Designing a nanobody for a helical patch of methylglyoxal synthase

How do you grip a surface that is oily and charged at once? The helices at this site on methylglyoxal synthase mix aromatic side chains with arginines and acidic residues. A binder has to shield the greasy parts from water without burying a charge that has no partner.

The target sequence is: MRNIVLIAHDAKKTDIIDWARFNRSALASKELFATRSTGEEIIAGVGLRVNLLRHGPEGGDAQVGAMIAEGKVDLLIFFWDPLSLHPHDVDVKALLRLAVLHDVPTACNHRTADFLISSPLYRDGGLPGEAAM

The starting binder, a 119-residue nanobody, is: EVQLVESGGGLVQPGGSLRLSCAASGRTSSIDKVGWFRQAPGQEREFVALIDLIDGSTDYSDSAKGRFTISRDNAKNTVYLQMNSLKPEDTGVYFCAAKALTPLYRYYWGQGTQVTVSS

In silico complex, binder last:
């Protein structure tokens, strides 16, 4: 397991940052990607290296979708807000459709994310094609 | 609910030591991780140390490794941060935070305790 994408609606940004804080040791050995503002907060507050994508409204959402379509995402952490009325928040259906189509393990809440990051399948590199990683 | 109360902060000279305490009350059986975070004026709150209360594993920031030790006393529902060889850059407000397993709550934060390292 190598590439993890972290993306959240505005109202869930604090939740995903806190999730990263309490899972720092598991994340420290991974390649992290995040939309700009989320990634900057993780770098500063959690002390992890993060590859910064654009801000969501400036194309960060499209970058995540492209990464999924190209098979570059091994784990998607996507905390979306079921109560959101913000037109600039990432389209939940569009992103999740791609994740399903490309068989990307996806967590949309902190409890599922905890299960995924602590799973022996994830920790031992059990995803298809991930030998000796 | 869970309430966290930090204590043990204060003024100390460089090279000195302090032991911070984080006492938890309420539904503490649901807590699976406890951490310490610190914030200097004008800075983001940064990670210092974390302990997993289920398996006992610990994690430290690079600046804390070798100087700080996180530990627990389950009988007292208290987590400690032993800080040795303190430096002026360790100055800040230290917050205790806990992660809960319950579906309604995820994270709890204490009010913070001031640590000042100066000559």
């Amino acid at each position: 397991m190598r590439n993890i994408v972290l993306i959240a609606h505005d109202a869930k940004k604090t939740d995903i940052i806190d999730w990263a804080r309490f899972n720092r040791s598991a994340l420290a050995s991974k390649e992290l990607f995040a939309t700009r503002s989320t990634g900057e907060e993780i770098i500063a507050g959690v002390g992890l290296r993060v590859n910064l994508l654009r801000h969501g409204p400036e194309g960060g959402d499209a970058q995540v979708g492209a990464m999924i379509a190209e098979g570059k995402v091994d784990l998607l952490i996507f905390f979306w807000d079921p109560l959101s009325l913000h037109p600039h928040d990432v389209d939940v259906k569009a992103l999740l459709r791609l994740a399903v189509l490309h068989d990307v393990p996806t967590a949309c809440n902190h409890r599922t994310a905890d299960f995924l990051i602590s799973s022996p399948l994830y920790r031992d590199g059990g995803l298809p094609g991930e030998a000796a990683m | 609910e869970v309430q966290l109360v930090e204590s043990g902060g204060g003024l100390v000279q460089p090279g000195g030591s302090l032991r911070l305490s984080c006492a938890a009350s309420g539904r503490t059986s649901s807590i699976d991780k406890v951490g310490w975070f610190r914030q200097a004026p004008g800075q983001e709150r940064e990670f210092v140390a974390l302990i997993d209360l289920i398996d006992g594993s610990t994690d430290y920031s690079d600046s804390a490794k070798g100087r700080f030790t996180i530990s627990r006393d389950n009988a007292k529902n208290t987590v400690y941060l032993q800080m040795n060889s303190l430096k002026p850059e360790d100055t800040g407000v230290y917050f205790c935070a806990a992660k809960a397993l319950t579906p309604l709550y995820r994270y709890y934060w204490g009010q913070g305790t001031q640590v000042t390292v100066s000559s």

Residues are numbered sequentially along each chain, not by an antibody scheme. Every structure and binding effect described here is computed rather than measured. Each design is made from the best design so far and compared with it.

1. We begin with two replacements in the binder's CDR3 loop, A97G and R106S. A97 rests against the target's F22, and R106 against its H110. Binding is predicted to improve. Both smaller residues only graze their old partners, and binder D59 loses contact with target S25, but the framework's F37 and W109 now reach F22. Trimming the loop may let these rings settle closer, though neither replacement can be credited alone. Both are carried forward.

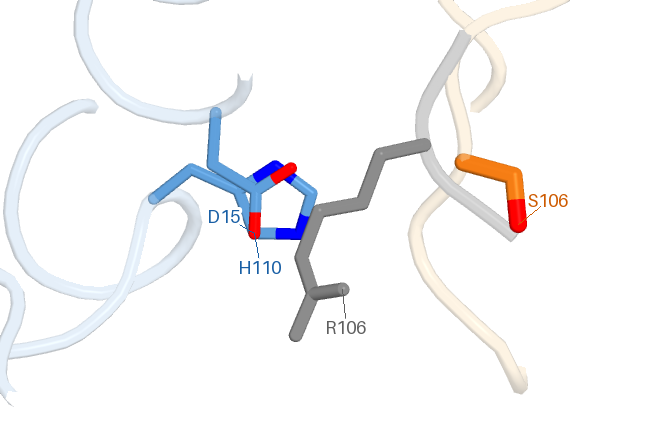
R106S near target D15 and H110, with the old side chain in gray, the new one in orange and target residues in blue. These views use one predicted model apiece and draw its polar contacts as dashes; a bond that most other predictions lack is treated as absent in the text.

2. Binder D59, in CDR2, forms a salt bridge with the target's R24. With D59S, the variant is expected to bind far more weakly than the best design so far, and no reliable bound structure emerges. Serine is shorter and uncharged, so losing the pairing with arginine is the likely cause.

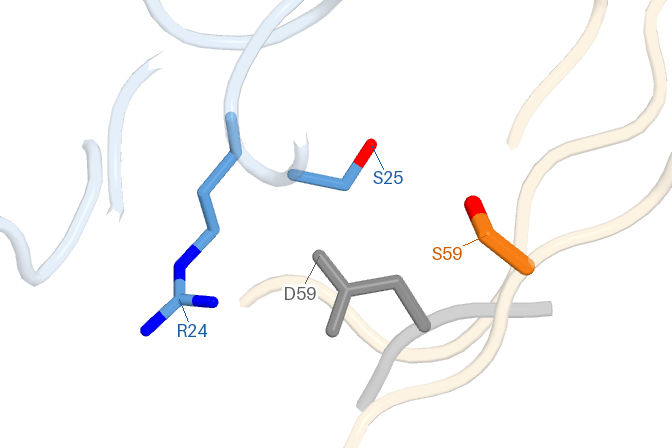
D59S beside target R24 and S25.

3. Y107D changes a CDR3 tyrosine that lies against the target's D18, F22 and H110. The prediction is a much looser binder, with no clear placement on the target. Aspartate gives up the ring's broad surface and would bring a negative charge near D18, and either could hurt.

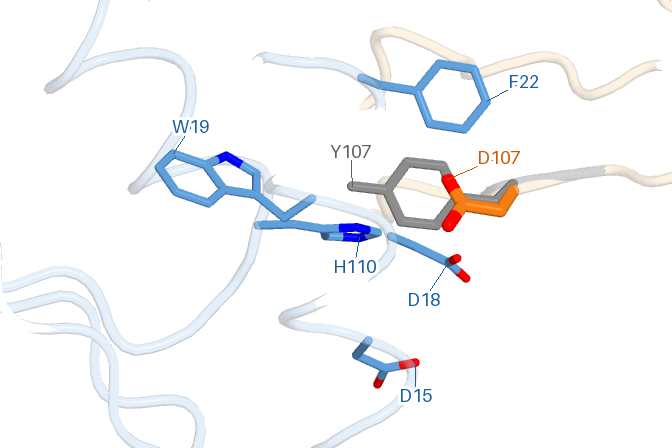
Y107D, overlaid on the earlier design's pose, with target D18, F22 and H110.

4. The same tyrosine, in contact with target D18, F22 and H110, now becomes a larger aromatic through Y107W. The computed outcome is a steep decline in binding, and the complex is too uncertain to read. Being aromatic is apparently not enough: the space may suit tyrosine's shape, or call for its hydroxyl.

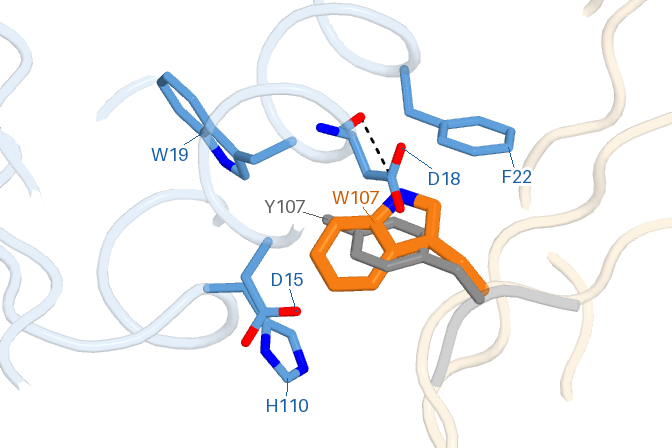
Y107W among target D18, W19, F22 and H110.

5. Next come L50F in CDR2 and Y105W in CDR3. L50 touches the target's F22, while Y105 has no consistent partner. Against the best design so far, this variant is predicted to bind far more weakly. It has no dependable pose. Both replacements add bulk, and this design cannot tell us which one matters.

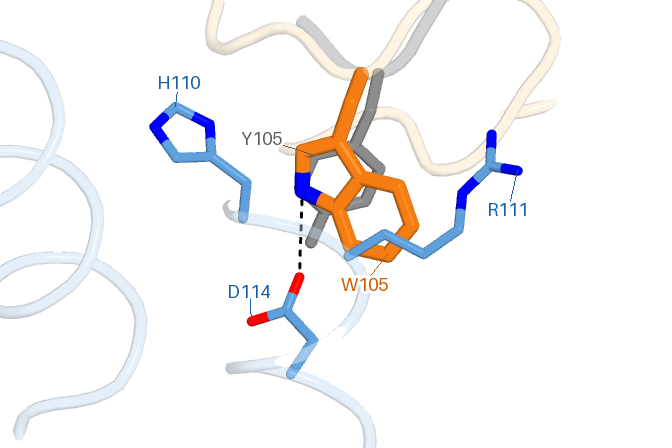
Y105W near target H110, R111 and D114.

6. K99P and L101R both sit in CDR3. K99 lies along the target's F22 and makes a salt bridge with D114, while L101 brushes target R111. The modelled binder is much looser and finds no settled position. Proline removes the bridging charge and constrains the backbone, and the new arginine could repel R111. Either might explain the loss.

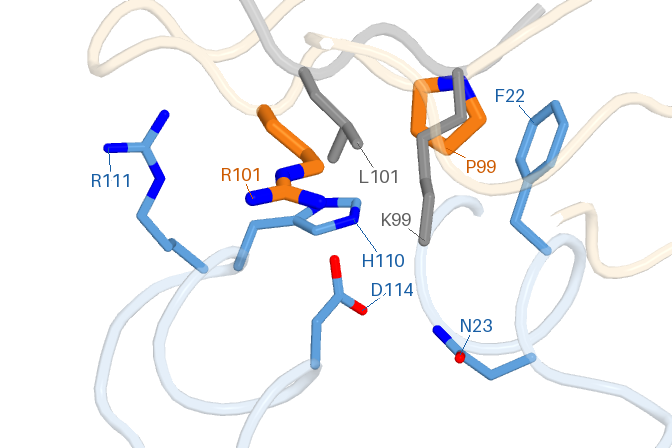
K99P and L101R with target F22, R111 and D114.

7. K33A shortens a CDR1 lysine that both leans on the target's F22 and hydrogen-bonds to its backbone. The predicted result is a decline in binding. Alanine hardly reaches F22, and binder W109 loses contact with target R21, although binder K99 gains a hydrogen bond to target N23. That new bond seems not to make up for the lysine's reach and polar tip.

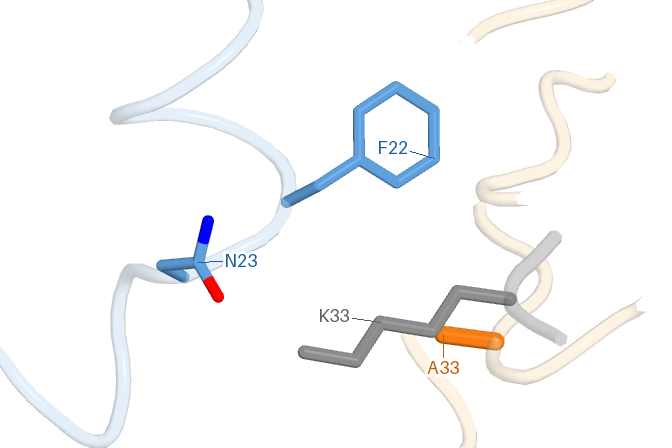
K33A beside target F22 and N23.

8. L50F now appears alone, replacing the CDR2 leucine that meets the target's F22. This variant is expected to bind far more weakly than the best design so far, and its pose is unresolved. The larger, rigid ring probably crowds the space around F22. This replacement would be enough to account for design 5, so the effect of Y105W stays unknown.

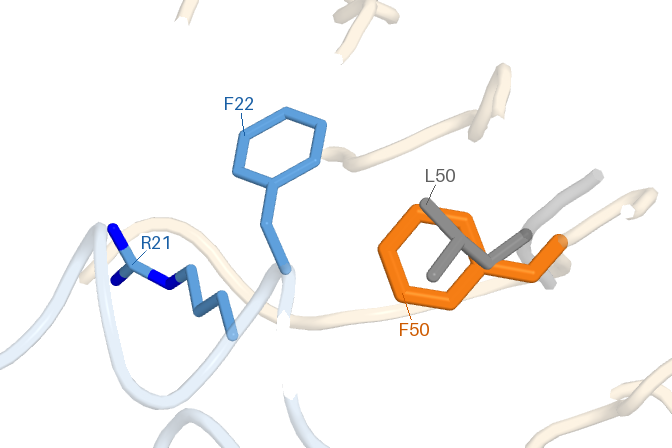
L50F next to target R21 and F22.

9. Two CDR3 replacements follow, K99R and L104G. K99 contacts the target's F22 and pairs with D114, whereas L104 makes no lasting contact. The prediction is a tighter binder. R99 keeps both interactions, and G104 still has no regular partner. Arginine's flat, charged end may suit a spot between a ring and an acid, or glycine may let the loop relax, but the contacts do not decide between them. Both replacements join the best design so far.

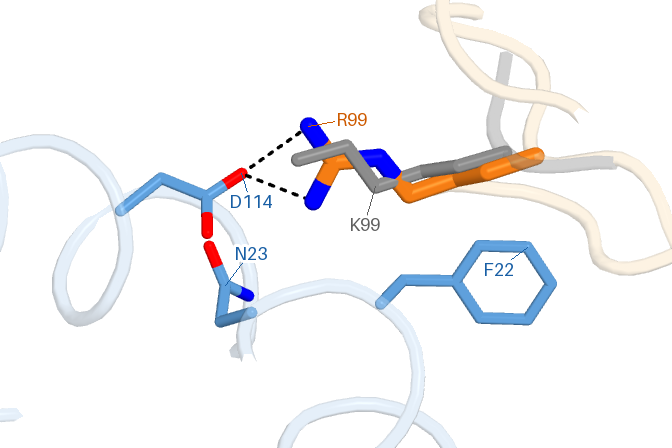
K99R with target F22, N23 and D114.

10. G97W and T102E alter two CDR3 residues with only glancing contacts, G97 to the target's F22 and T102 to its R111. Computed binding falls sharply, and no credible complex forms. Glutamate could in principle pair with R111, but tryptophan may be too big for a position so near F22. Their separate effects are unknown.

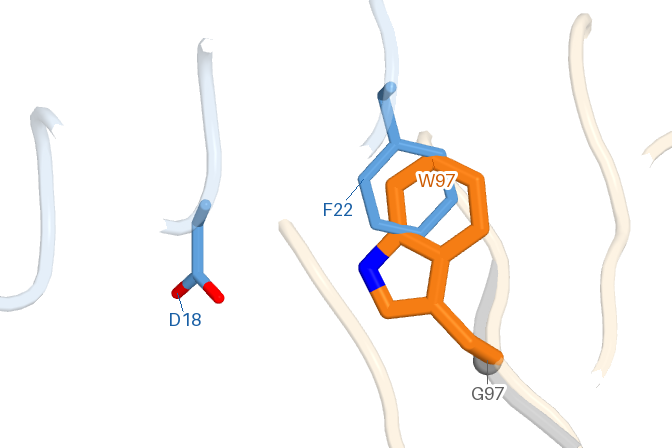
G97W, overlaid on the earlier design's pose, with target D18 and F22.

11. K33L returns to the CDR1 lysine, which now hydrogen-bonds to the target's N23 as well as to the backbone of F22, and still touches F22. Compared with the best design so far, the variant is predicted to bind far more weakly. Its placement is unclear. Like alanine, leucine cannot make those side-chain hydrogen bonds, and its branched shape may be an added problem.

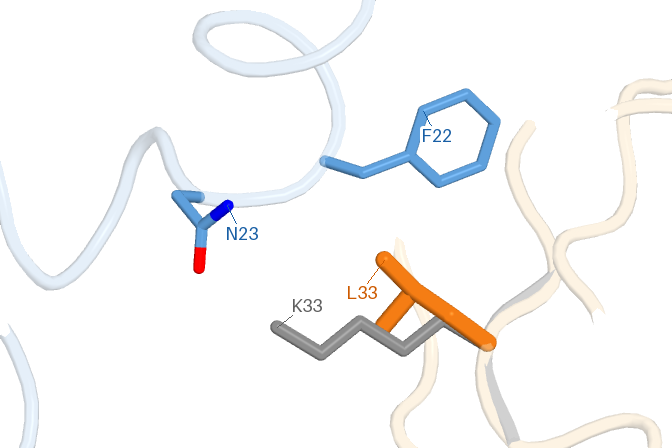
K33L, overlaid on the earlier design's pose, with target F22 and N23.

12. This design combines G35Q in CDR1 with D59E in CDR2. G35 skims the target's F22, while D59 pairs with R24, touches S25 and hydrogen-bonds to the S25 backbone. The binder is expected to be much looser, and the model yields no trustworthy pose. Glutamate keeps the charge but may overshoot aspartate's partners, and glutamine may crowd F22. Either could be responsible.

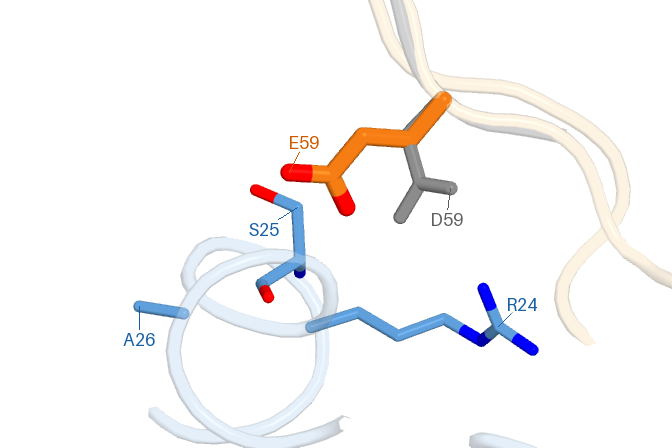
D59E, overlaid on the earlier design's pose, with target R24, S25 and A26.

13. D52N removes a negative charge from a CDR2 residue that has no stable contact with the target. Predicted binding improves. N52 has no regular partner either, but the backbone of binder L101 gains a hydrogen bond to target R111. The effect looks indirect, perhaps through the arrangement of the loops, and the contacts do not show how it arises. D52N is carried forward.

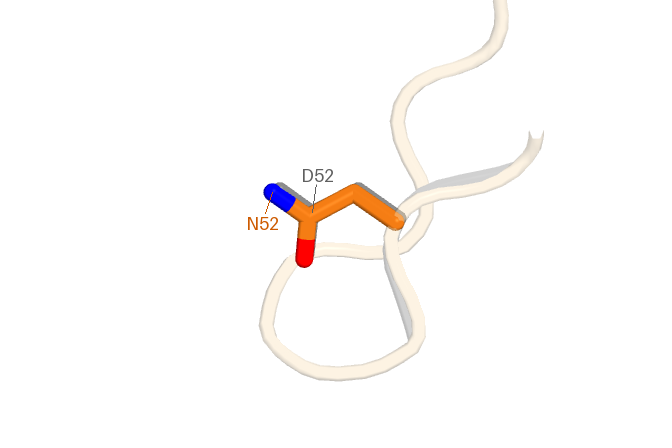
D52N, with no target residue close enough to be drawn.

14. L50F is tried on this updated binder, where L50 still sits against the target's F22. The variant is computed to bind far more weakly than the best design so far, with no convincing bound arrangement. The intervening replacements do not appear to have made room for a ring here.

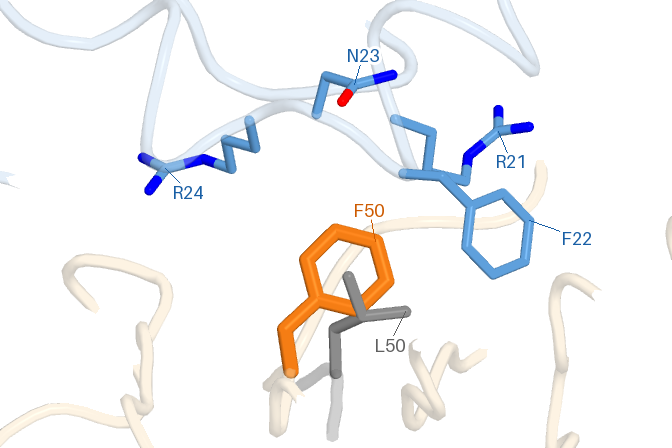
L50F with target R21, F22, N23 and R24.

15. D59T in CDR2 comes with G104N in CDR3. D59 engages the target's R24 and S25, and G104 now lightly touches target H110. The prediction is a much looser binder whose position cannot be pinned down. Threonine, like serine, cannot form the salt bridge, which could be explanation enough, though G104N may contribute.

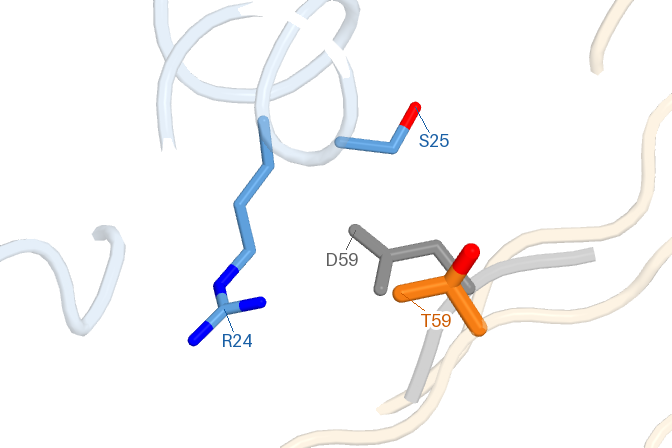
D59T beside target R24 and S25.

16. D59G removes the CDR2 side chain that bridges to the target's R24 and bonds to the backbone of S25. The expected outcome is a large decline in binding, and the pose is undetermined. Taken together, the designs at this position suggest a need for aspartate's charge, and possibly its length too.

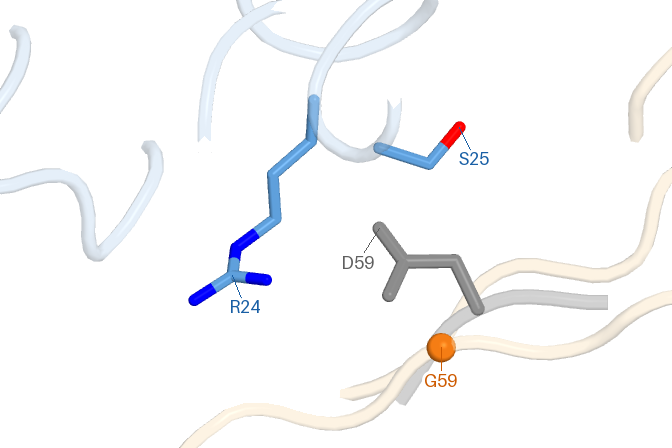
D59G beside target R24 and S25.

17. Here the replacements are K33Y in CDR1 and Y105Q in CDR3. K33 holds the target's F22 and N23. Y105 by now lies against target H110, R111 and D114, and hydrogen-bonds to D114. The variant is predicted to bind far more weakly than the best design so far, and no reliable complex emerges. Tyrosine may fit poorly in the lysine's place, and glutamine offers less surface than a ring, but the two effects cannot be separated.

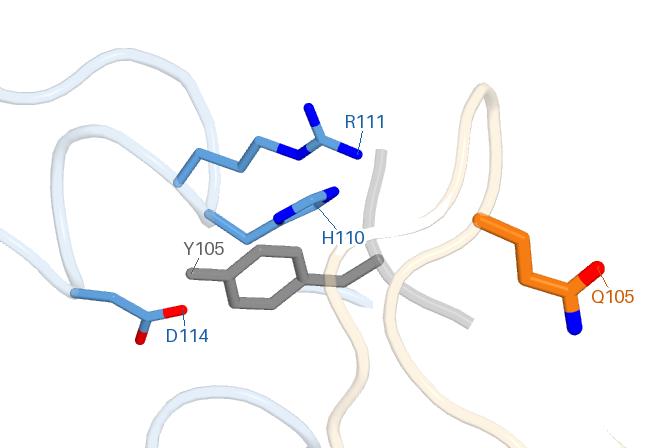
Y105Q near target H110, R111 and D114.

18. L50F in CDR2 is paired with Y107D in CDR3. Both old residues touch the target's F22, and Y107 also contacts D18 and H110, with a hydrogen bond to the latter. The modelled binder is much looser and lacks a well-defined pose. Each replacement has caused a large predicted loss alone, and nothing suggests that one offsets the other.

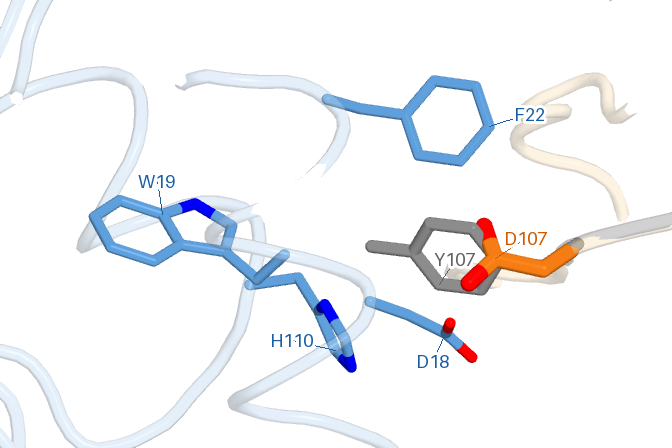
Y107D, overlaid on the earlier design's pose, with target D18, W19, F22 and H110.

The best design overall is design 13, which carries D52N, A97G, K99R, L104G and R106S. It is predicted to bind far better than the starting nanobody, and its interface is modelled with confidence.

Its sequence is: EVQLVESGGGLVQPGGSLRLSCAASGRTSSIDKVGWFRQAPGQEREFVALINLIDGSTDYSDSAKGRFTISRDNAKNTVYLQMNSLKPEDTGVYFCGARALTPGYSYYWGQGTQVTVSS

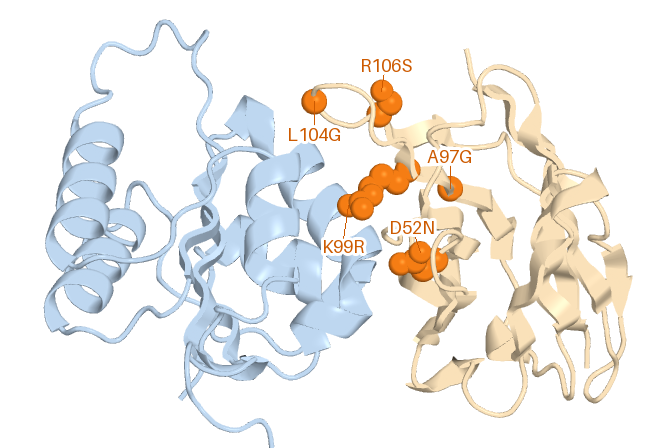
The final complex, with the target in pale blue, the binder in pale orange and the side chains that differ from the start as orange spheres.

So what does this target want? The predictions favor a close fit around its F22, supplied by binder K33, F37, L50, R99, Y107 and W109. Leucine suits position 50 better than phenylalanine, and tyrosine suits 107 better than tryptophan or aspartate. Binder F47 extends the contact to target R24 and V46, and Y105 covers H110, R111 and D114, though neither is tested alone.

Around that center, the predictions favor precisely placed polar groups: lysine at binder position 33 for the target's F22 backbone and N23, aspartate at 59 for R24 and S25, and a long, positive side chain at 99 for D114. They prefer asparagine to aspartate at 52. Small residues at 97, 104 and 106 belong to the predicted gains, although each arrives with another replacement. Above all, the predictions favor a binder that avoids extra bulk beside F22 and keeps the charged side chains that already have partners.